Side-chain changes in a minibinder against ribosome-binding factor A

The target is ribosome-binding factor A from Bradymonadales: MAHSKRGYKRSTRVAQQLHEVIAMLLLSDVDDPRVQKVQVISVEVSPDLTNAKIFYVMLDQREADPKTQAGLERIEGYLKHEIGKQLDLRYMPHLTFIYDESVERGRHMDELLSNLDIPEEDV

The starting design is an 81-residue minibinder: GDEEVKRIVRRMRRELRRIARLIKRDYRAAEEALAEAIIELKSALRSDRPPDLTPSQLELVRLYILISELYVGFRVKRAAQ

This is the structural model for those sequences.
């Protein structure tokens, strides 16, 4: 479900809003060193708006880290509280944090670059 | 301030265009430049935490999101080799 396809679905809009707010909170407001290395790369929200999958990686590691996963799960309540301050959601979805090992990301990368309308290489 | 954020956004957009061209010539250099851009964007976001998402801050966050997606794509491709 690509962000650019429709632009008006409620689950897509909520996913984009959650992604932006969660990324901001993790970058600016969370001091737990096990969590500070987290990079949220995508958010998927169920059509009924009750569940959100938060896909993440870490800059300095290529593998999942159970300590980071536990840290994220430990702060879910805090994140929901702060999200409620930033977004006017009718209900707060359950947040599930998933380390992203997808092989599909390489193919998606090519698509993202094509959509940026970047000129052909000049050298 | 907001002007500083706007300058960072403009710089990051130029960097992203450069990285997109670099991908065809030097895949590893592109990956390294994405990693460096992520670090810079993180630093910019941590230096000022507004009470809400201003338009400039939102643009900066959106650039971070895009660059992070690209970086993960590079890491996945490299690991598959």

The binder's third helix lies across a site that combines hydrophobic and charged side chains. Its early turns meet target His19, Glu20 and Ala23, and its later turns reach target Ile41, Val57, Met109 and Leu112. The binder's second helix and the loop after it sit beside target Met24 and Leu27. All structures here are predictions, and every effect on binding is computed from them rather than measured. Each trial alters the working design, meaning the best variant so far.

Trial 1 makes the mutation Arg75→Phe, and the variant is predicted to bind more weakly. Arg75, late in the third helix, donates hydrogen bonds to the backbone of target Met58 and Gln61 and rests against target Arg62. A phenyl ring cannot supply those bonds, which may explain the loss, although the new complex is too uncertain to show where the ring goes. Arg75 stays.

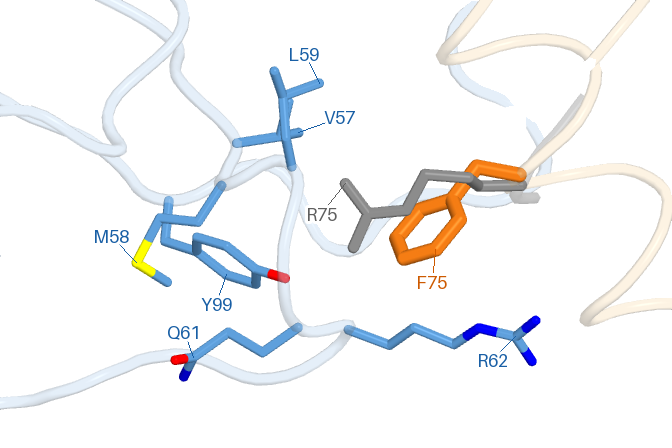
Arg75→Phe near target Met58, Gln61 and Arg62, with the old side chain in gray, the new one in orange and target residues in blue. In every panel, a dashed line is a polar contact in that particular model; a bond that most other predictions lack is treated as absent in the text.

In trial 2, Leu66→Phe also weakens predicted binding. From the middle of the third helix, leucine touches target Leu112 and Leu116. Phenylalanine is hydrophobic too, but its broad, rigid ring may fit these neighbours less well. The variant cannot be placed reliably on the target, so this remains an inference, and Leu66 is retained.

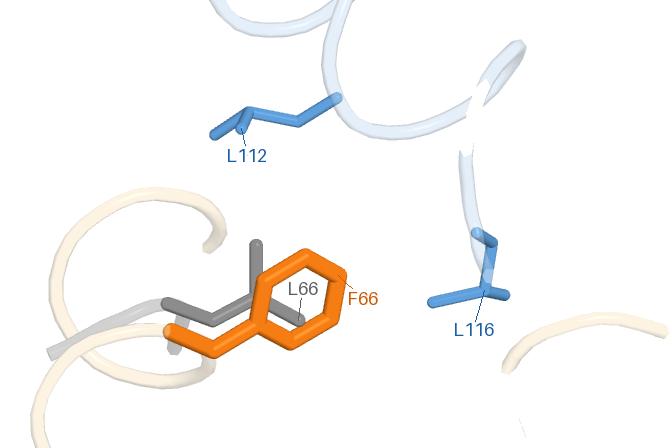
Leu66→Phe beside target Leu112 and Leu116.

Trial 3 combines Val72→Met/Phe74→Leu and leaves predicted binding about the same. Both positions are in the third helix. Met72 keeps valine's contacts with target Ile41 and Val57 but loses the one with Arg105, while Leu74 meets target Met109 as phenylalanine does. Similar hydrophobic coverage fits the similar result, though opposing effects could also cancel. Neither mutation is kept.

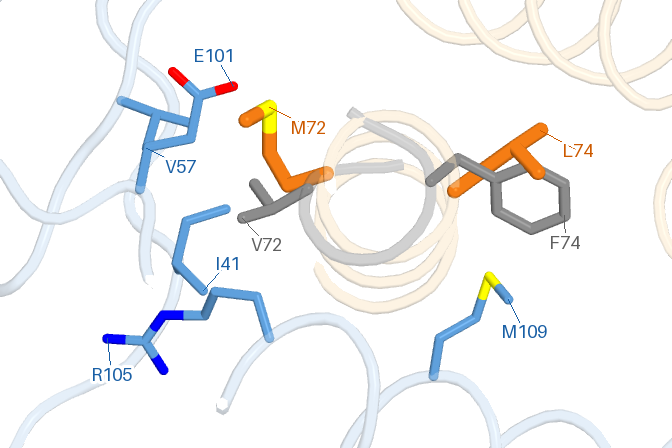
Val72→Met/Phe74→Leu with target Ile41, Val57, Arg105 and Met109.

With Pro51→Arg in trial 4, the binder is predicted to bind more tightly. This loop position keeps its backbone hydrogen bond to target Gln86, and the new positive charge lies near target Lys85, which would normally be unfavorable. The local contacts therefore do not explain the gain. Elsewhere, binder Glu31 gains a salt bridge to target Arg62, and binder Glu69 and Tyr71 gain hydrogen bonds to target His108 and the Leu59 backbone, respectively, while binder Arg49 loses its bridge to target Asp29. Removing proline's backbone restraint may let the whole binder settle differently. Arg51 enters the working design.

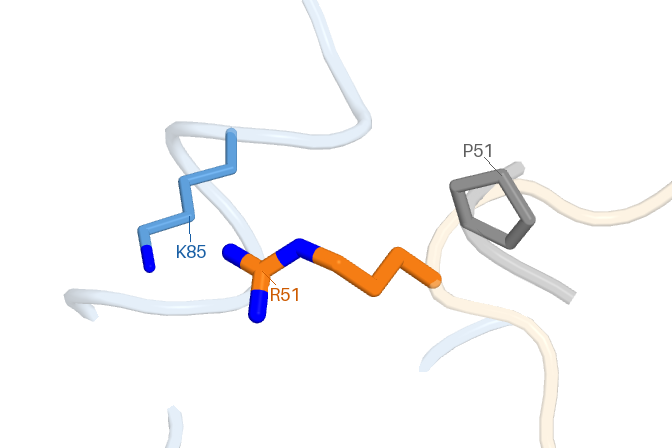
Pro51→Arg next to target Lys85.

Trial 5 introduces Pro50→Tyr, and predicted binding becomes weaker. Proline at this loop position only grazes target Met24, and tyrosine finds no lasting partner. The recently gained bonds from binder Glu31 and Tyr71 also disappear. In this setting, the ring seems to disturb the wider interface without adding anything locally, and the working design is unchanged.

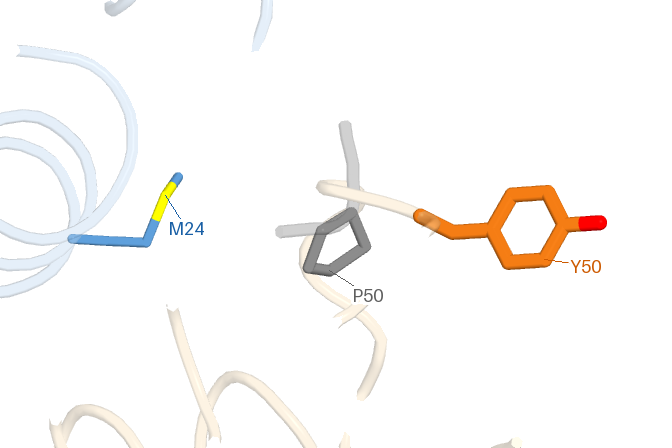
Pro50→Tyr with target Met24.

Arg46→Asn, in trial 6, gives a variant predicted to bind far more weakly. Just past the second helix, Arg46 leans on target Leu27 and hydrogen-bonds to its backbone. Asparagine can also donate hydrogen bonds, but it is shorter and uncharged. Lost reach or lost charge could be responsible, and there is no dependable model of the new complex to separate them. Arginine remains.

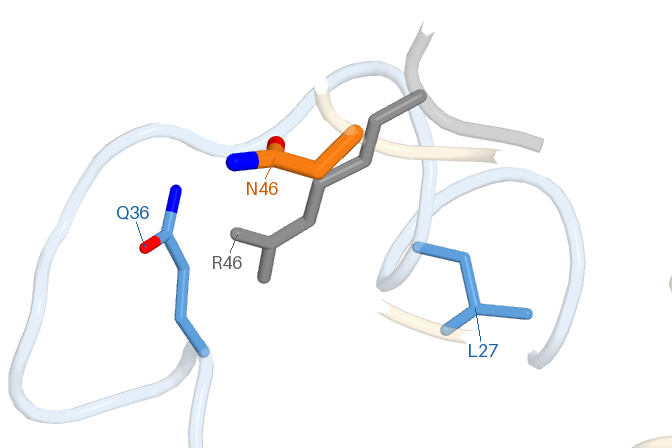
Arg46→Asn near target Leu27 and Gln36.

Trial 7 tests Phe74→Val, and the result is predicted to bind more tightly. In the working design, the ring only brushes target Met109, whereas valine sits against it. Binder Pro50 also gains contact with target Ser28, though binder Arg51 loses its backbone bond to target Gln86. The compact side chain may suit the space beside Met109 better, since bulk helps only when it fits. Val74 is carried forward with Arg51.

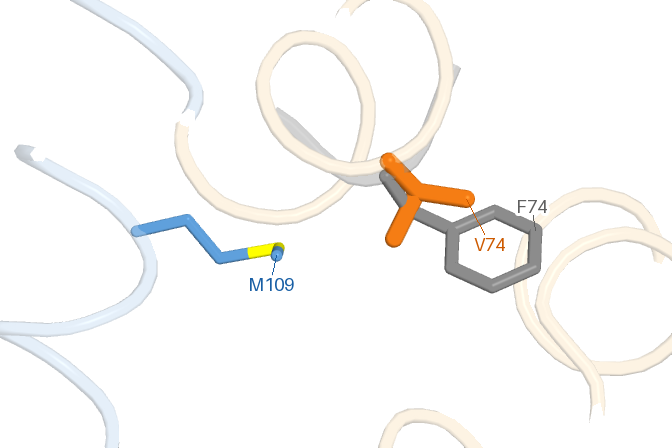
Phe74→Val beside target Met109.

After Val72→Ile in trial 8, predicted binding is essentially unchanged. Valine now touches target Ile41 and Arg105, and isoleucine extends that reach to Val57 and Glu101. The position appears to have room for an extra carbon, but the added contact brings no clear advantage. The working design keeps valine.

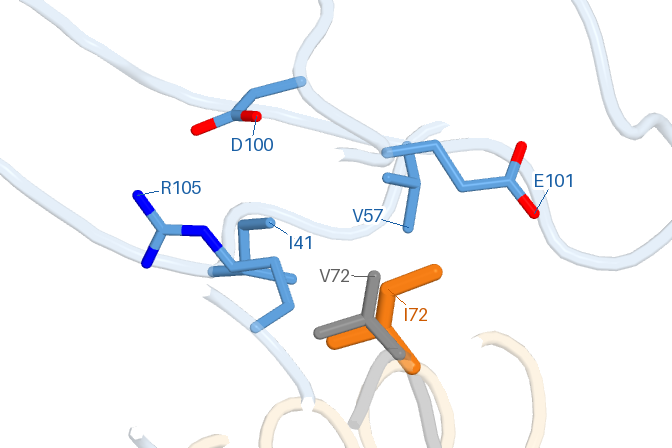
Val72→Ile among target Ile41, Val57, Glu101 and Arg105.

Trial 9 makes Ile65→His, which is predicted to weaken binding greatly. This third-helix isoleucine lies against target His19, Glu20 and Ala23. Histidine adds a hydrogen bond to His19 but no longer reaches Ala23, and binder Val61 loses contact with target Glu20. A polar ring must shed water to enter an interface, and the new bond probably cannot repay both that cost and the poorer fit. The mutation is dropped.

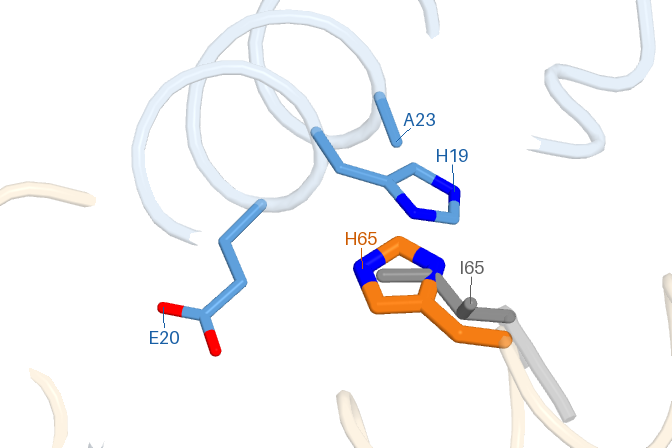
Ile65→His with target His19, Glu20 and Ala23.

In trial 10, Pro50→Arg makes little difference to predicted binding. The loop gives up proline's contact with target Ser28, and arginine forms no consistent contact in its place. That suggests the Ser28 contact contributes little, although a new hydrogen bond from binder Ser68 to target Gln39 might compensate. Arg50 is not adopted.

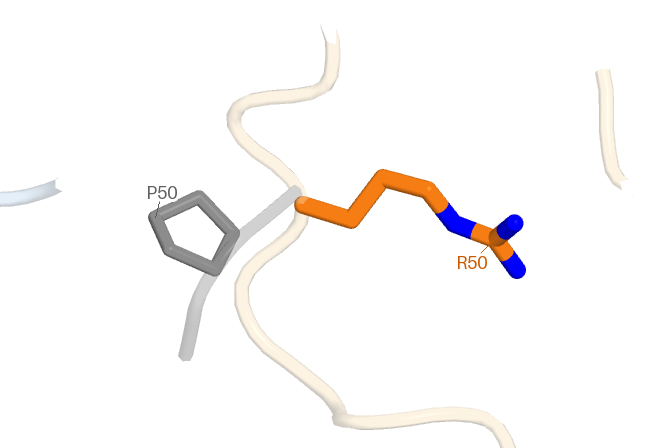
Pro50→Arg, with the old binder laid onto the new pose and no target residue close enough to draw.

Trial 11 brings Ile39→Glu, and the binder is predicted to bind much more weakly. Isoleucine, in the second helix, rests on target Leu59, which glutamate scarcely reaches. The likely problem is the exchange of a hydrophobic partner for a charged group that leucine cannot stabilize. Ile39 stays.

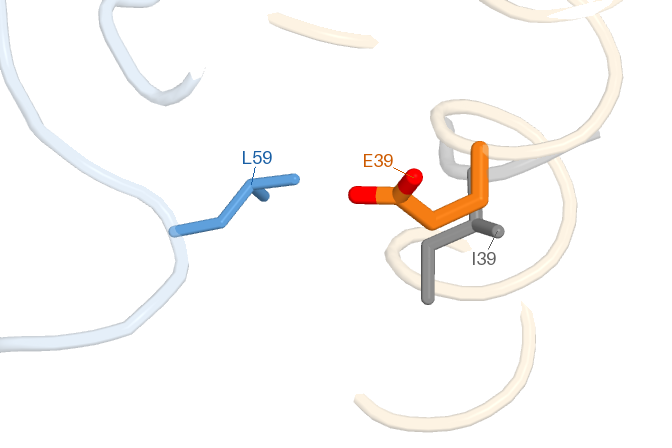
Ile39→Glu near target Leu59.

The pair Val72→Asp/Arg75→Thr in trial 12 sharply weakens predicted binding. Asp72 forms a salt bridge with target Arg105, but it also puts negative charge against hydrophobic Ile41 and Val57 and near Asp100 on the target. Thr75 loses arginine's hydrogen bonds to the backbone of target Met58 and Gln61 and is left with only a glancing contact to Arg62. Either mutation could be costly, and this trial cannot divide the loss between them. Both are discarded.

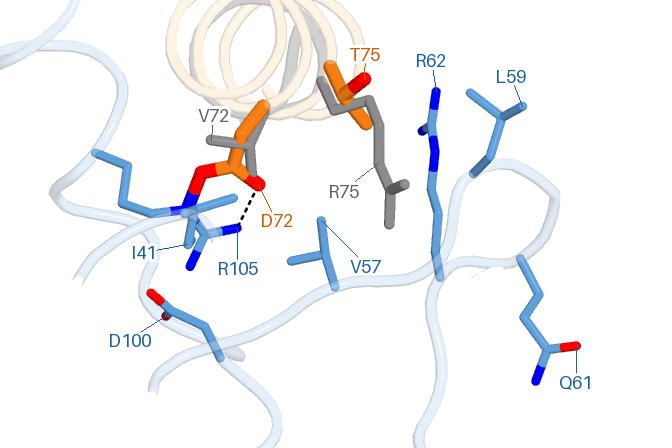
Val72→Asp/Arg75→Thr with target Ile41, Val57, Gln61, Arg62, Asp100 and Arg105.

Trial 13 tries Ile65→Tyr, and this variant too is predicted to bind far more weakly. Tyrosine stays against target His19 and Glu20 and hydrogen-bonds to the Glu20 backbone, but contact with Ala23 is lost. Binder Ile39 also parts from target Leu59. Histidine and tyrosine thus each add a hydrogen bond here and each fare badly, suggesting that isoleucine's branched, nonpolar shape matters more. It remains in place.

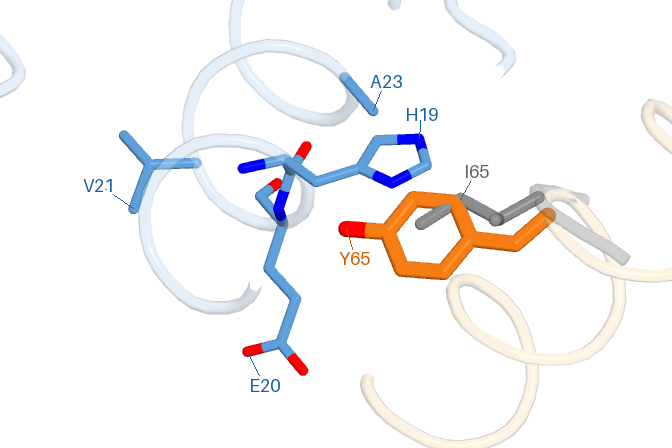
Ile65→Tyr beside target His19, Glu20, Val21 and Ala23.

With Ser68→Val in trial 14, predicted binding holds about level. Serine, in the third helix, only skims the target strand from Gln39 to Ile41, while valine makes fuller contact with Gln39 and Ile41. Binder Arg51 meanwhile loses a salt bridge that it makes to target Glu82 in the working design. Any local benefit is apparently small or offset, and serine is retained.

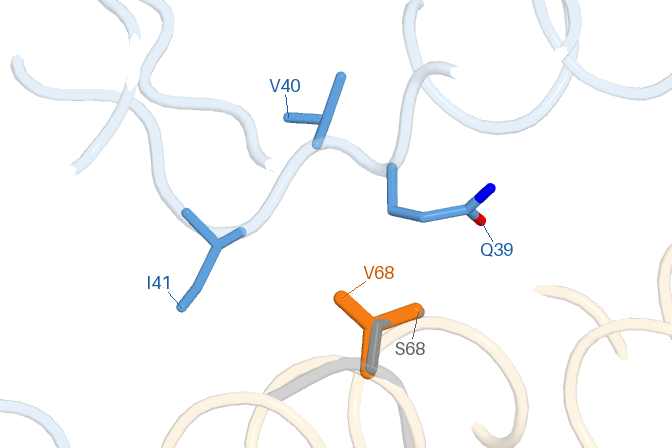
Ser68→Val along target Gln39, Val40 and Ile41.

Trial 15 combines Pro50→Tyr/Val61→Leu, and the binder is predicted to bind far more tightly. Where proline touches target Ser28, Tyr50 nestles among target Glu20, Val21, Met24, Gln86 and Leu87, hydrogen-bonding to Glu20 and, through its backbone, to Gln86. Leu61, early in the third helix, meets target Glu20 and Met24 just as valine does. Binder Arg51 gains hydrogen bonds to target Gln86 and the Lys85 backbone, while binder Arg46 loses its bonds to target Leu27 and Asp31.

Compare trial 5, where the same tyrosine finds no partner. Leu61 shares target neighbours with Tyr50 and may help seat the ring. However, Leu61 is not tested alone, and position 74 also differs between the two trials, so the gain belongs to the pair in this background. Both join the working design.

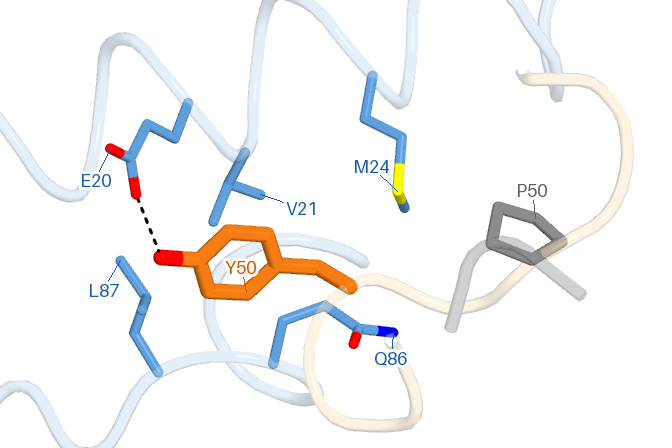
Pro50→Tyr among target Glu20, Val21, Met24, Gln86 and Leu87, with the old binder laid onto the new pose.

In trial 16, Lys42→Tyr/Gly73→Trp leads to much weaker predicted binding. In the second helix, Tyr42 preserves contact with target Leu27 but loses lysine's hydrogen bond to the backbone of target Gln36. In the third, Trp73 presses on target Val103 and Met109 where glycine makes little contact. The binder shifts, and its first-helix Arg17 and Ile23 separate from target Ile118 and Leu113, respectively. Tryptophan may act as a wedge, but its effect cannot be separated from that of Tyr42. Neither is kept.

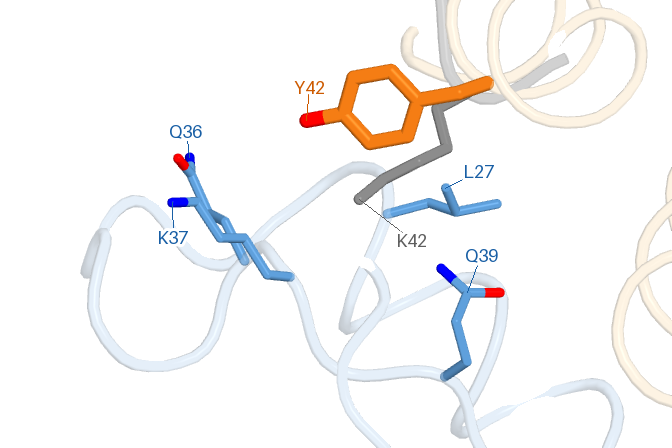
Lys42→Tyr near target Leu27, Gln36, Lys37 and Gln39.

Trial 17 makes Asp48→Leu, with no clear change in predicted binding. The loop aspartate lies at the fringe of target Met24 and Ser28. Leu48 hydrogen-bonds to Ser28 through its backbone, an interaction that makes no direct use of the hydrophobic side chain. Nearby, binder Leu45 gains contact with target Met24 as binder Leu53 loses it, which looks like a rearrangement without net benefit. Asp48 stays.

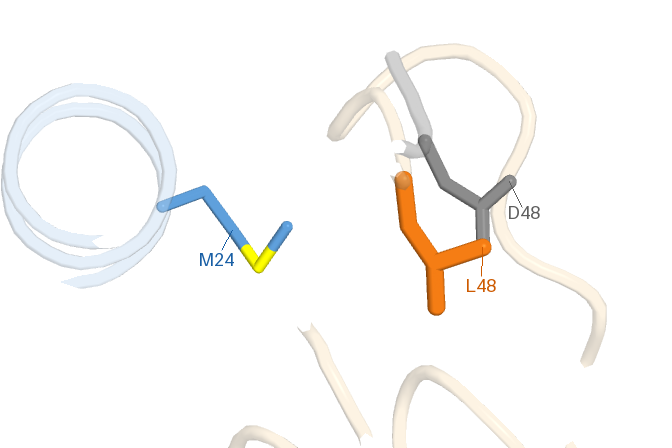
Asp48→Leu with target Met24.

The best design overall is that of trial 15, which carries Pro50→Tyr/Pro51→Arg/Val61→Leu/Phe74→Val. Its interface is modelled with confidence, and it is predicted to bind far more tightly than the starting design.

Its sequence is: GDEEVKRIVRRMRRELRRIARLIKRDYRAAEEALAEAIIELKSALRSDRYRDLTPSQLELLRLYILISELYVGVRVKRAAQ

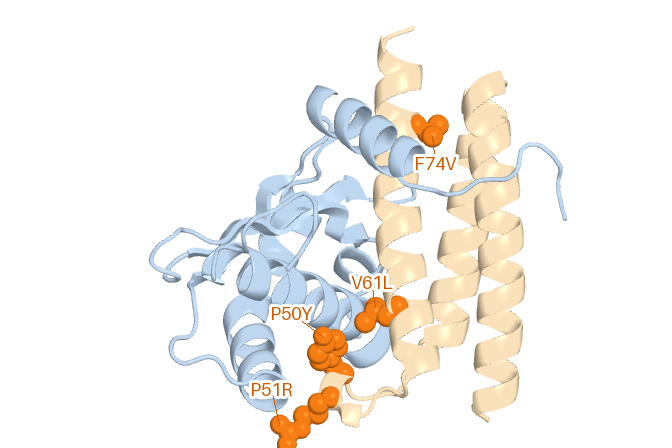
The whole final complex, with the target in pale blue, the binder in pale orange and side chains that differ from the start as orange spheres.

For this target, the predictions favor aliphatic side chains of modest size along the binder's helices: Ile65 against target His19, Glu20 and Ala23, Leu66 against target Leu112, Val74 against target Met109, and Ile39 against target Leu59. Binder position 72 accepts valine or isoleucine and position 68 serine or valine. In the loop, the predictions favor Arg51, along with Tyr50 when paired with Leu61, so that the ring sits between target Met24 and Gln86.

They also favor long, positively charged side chains at binder Arg75, which reaches the target backbone at Met58 and Gln61, and at binder Arg46, although the final contacts do not explain that preference. They disfavor the rings tried at binder positions 65, 66 and 75, a negative charge facing target Leu59, and the binder combinations Asp72 with Thr75 and Tyr42 with Trp73. Across these models, an added hydrogen bond or salt bridge is no assurance of improvement when it replaces a well-fitted hydrophobic side chain.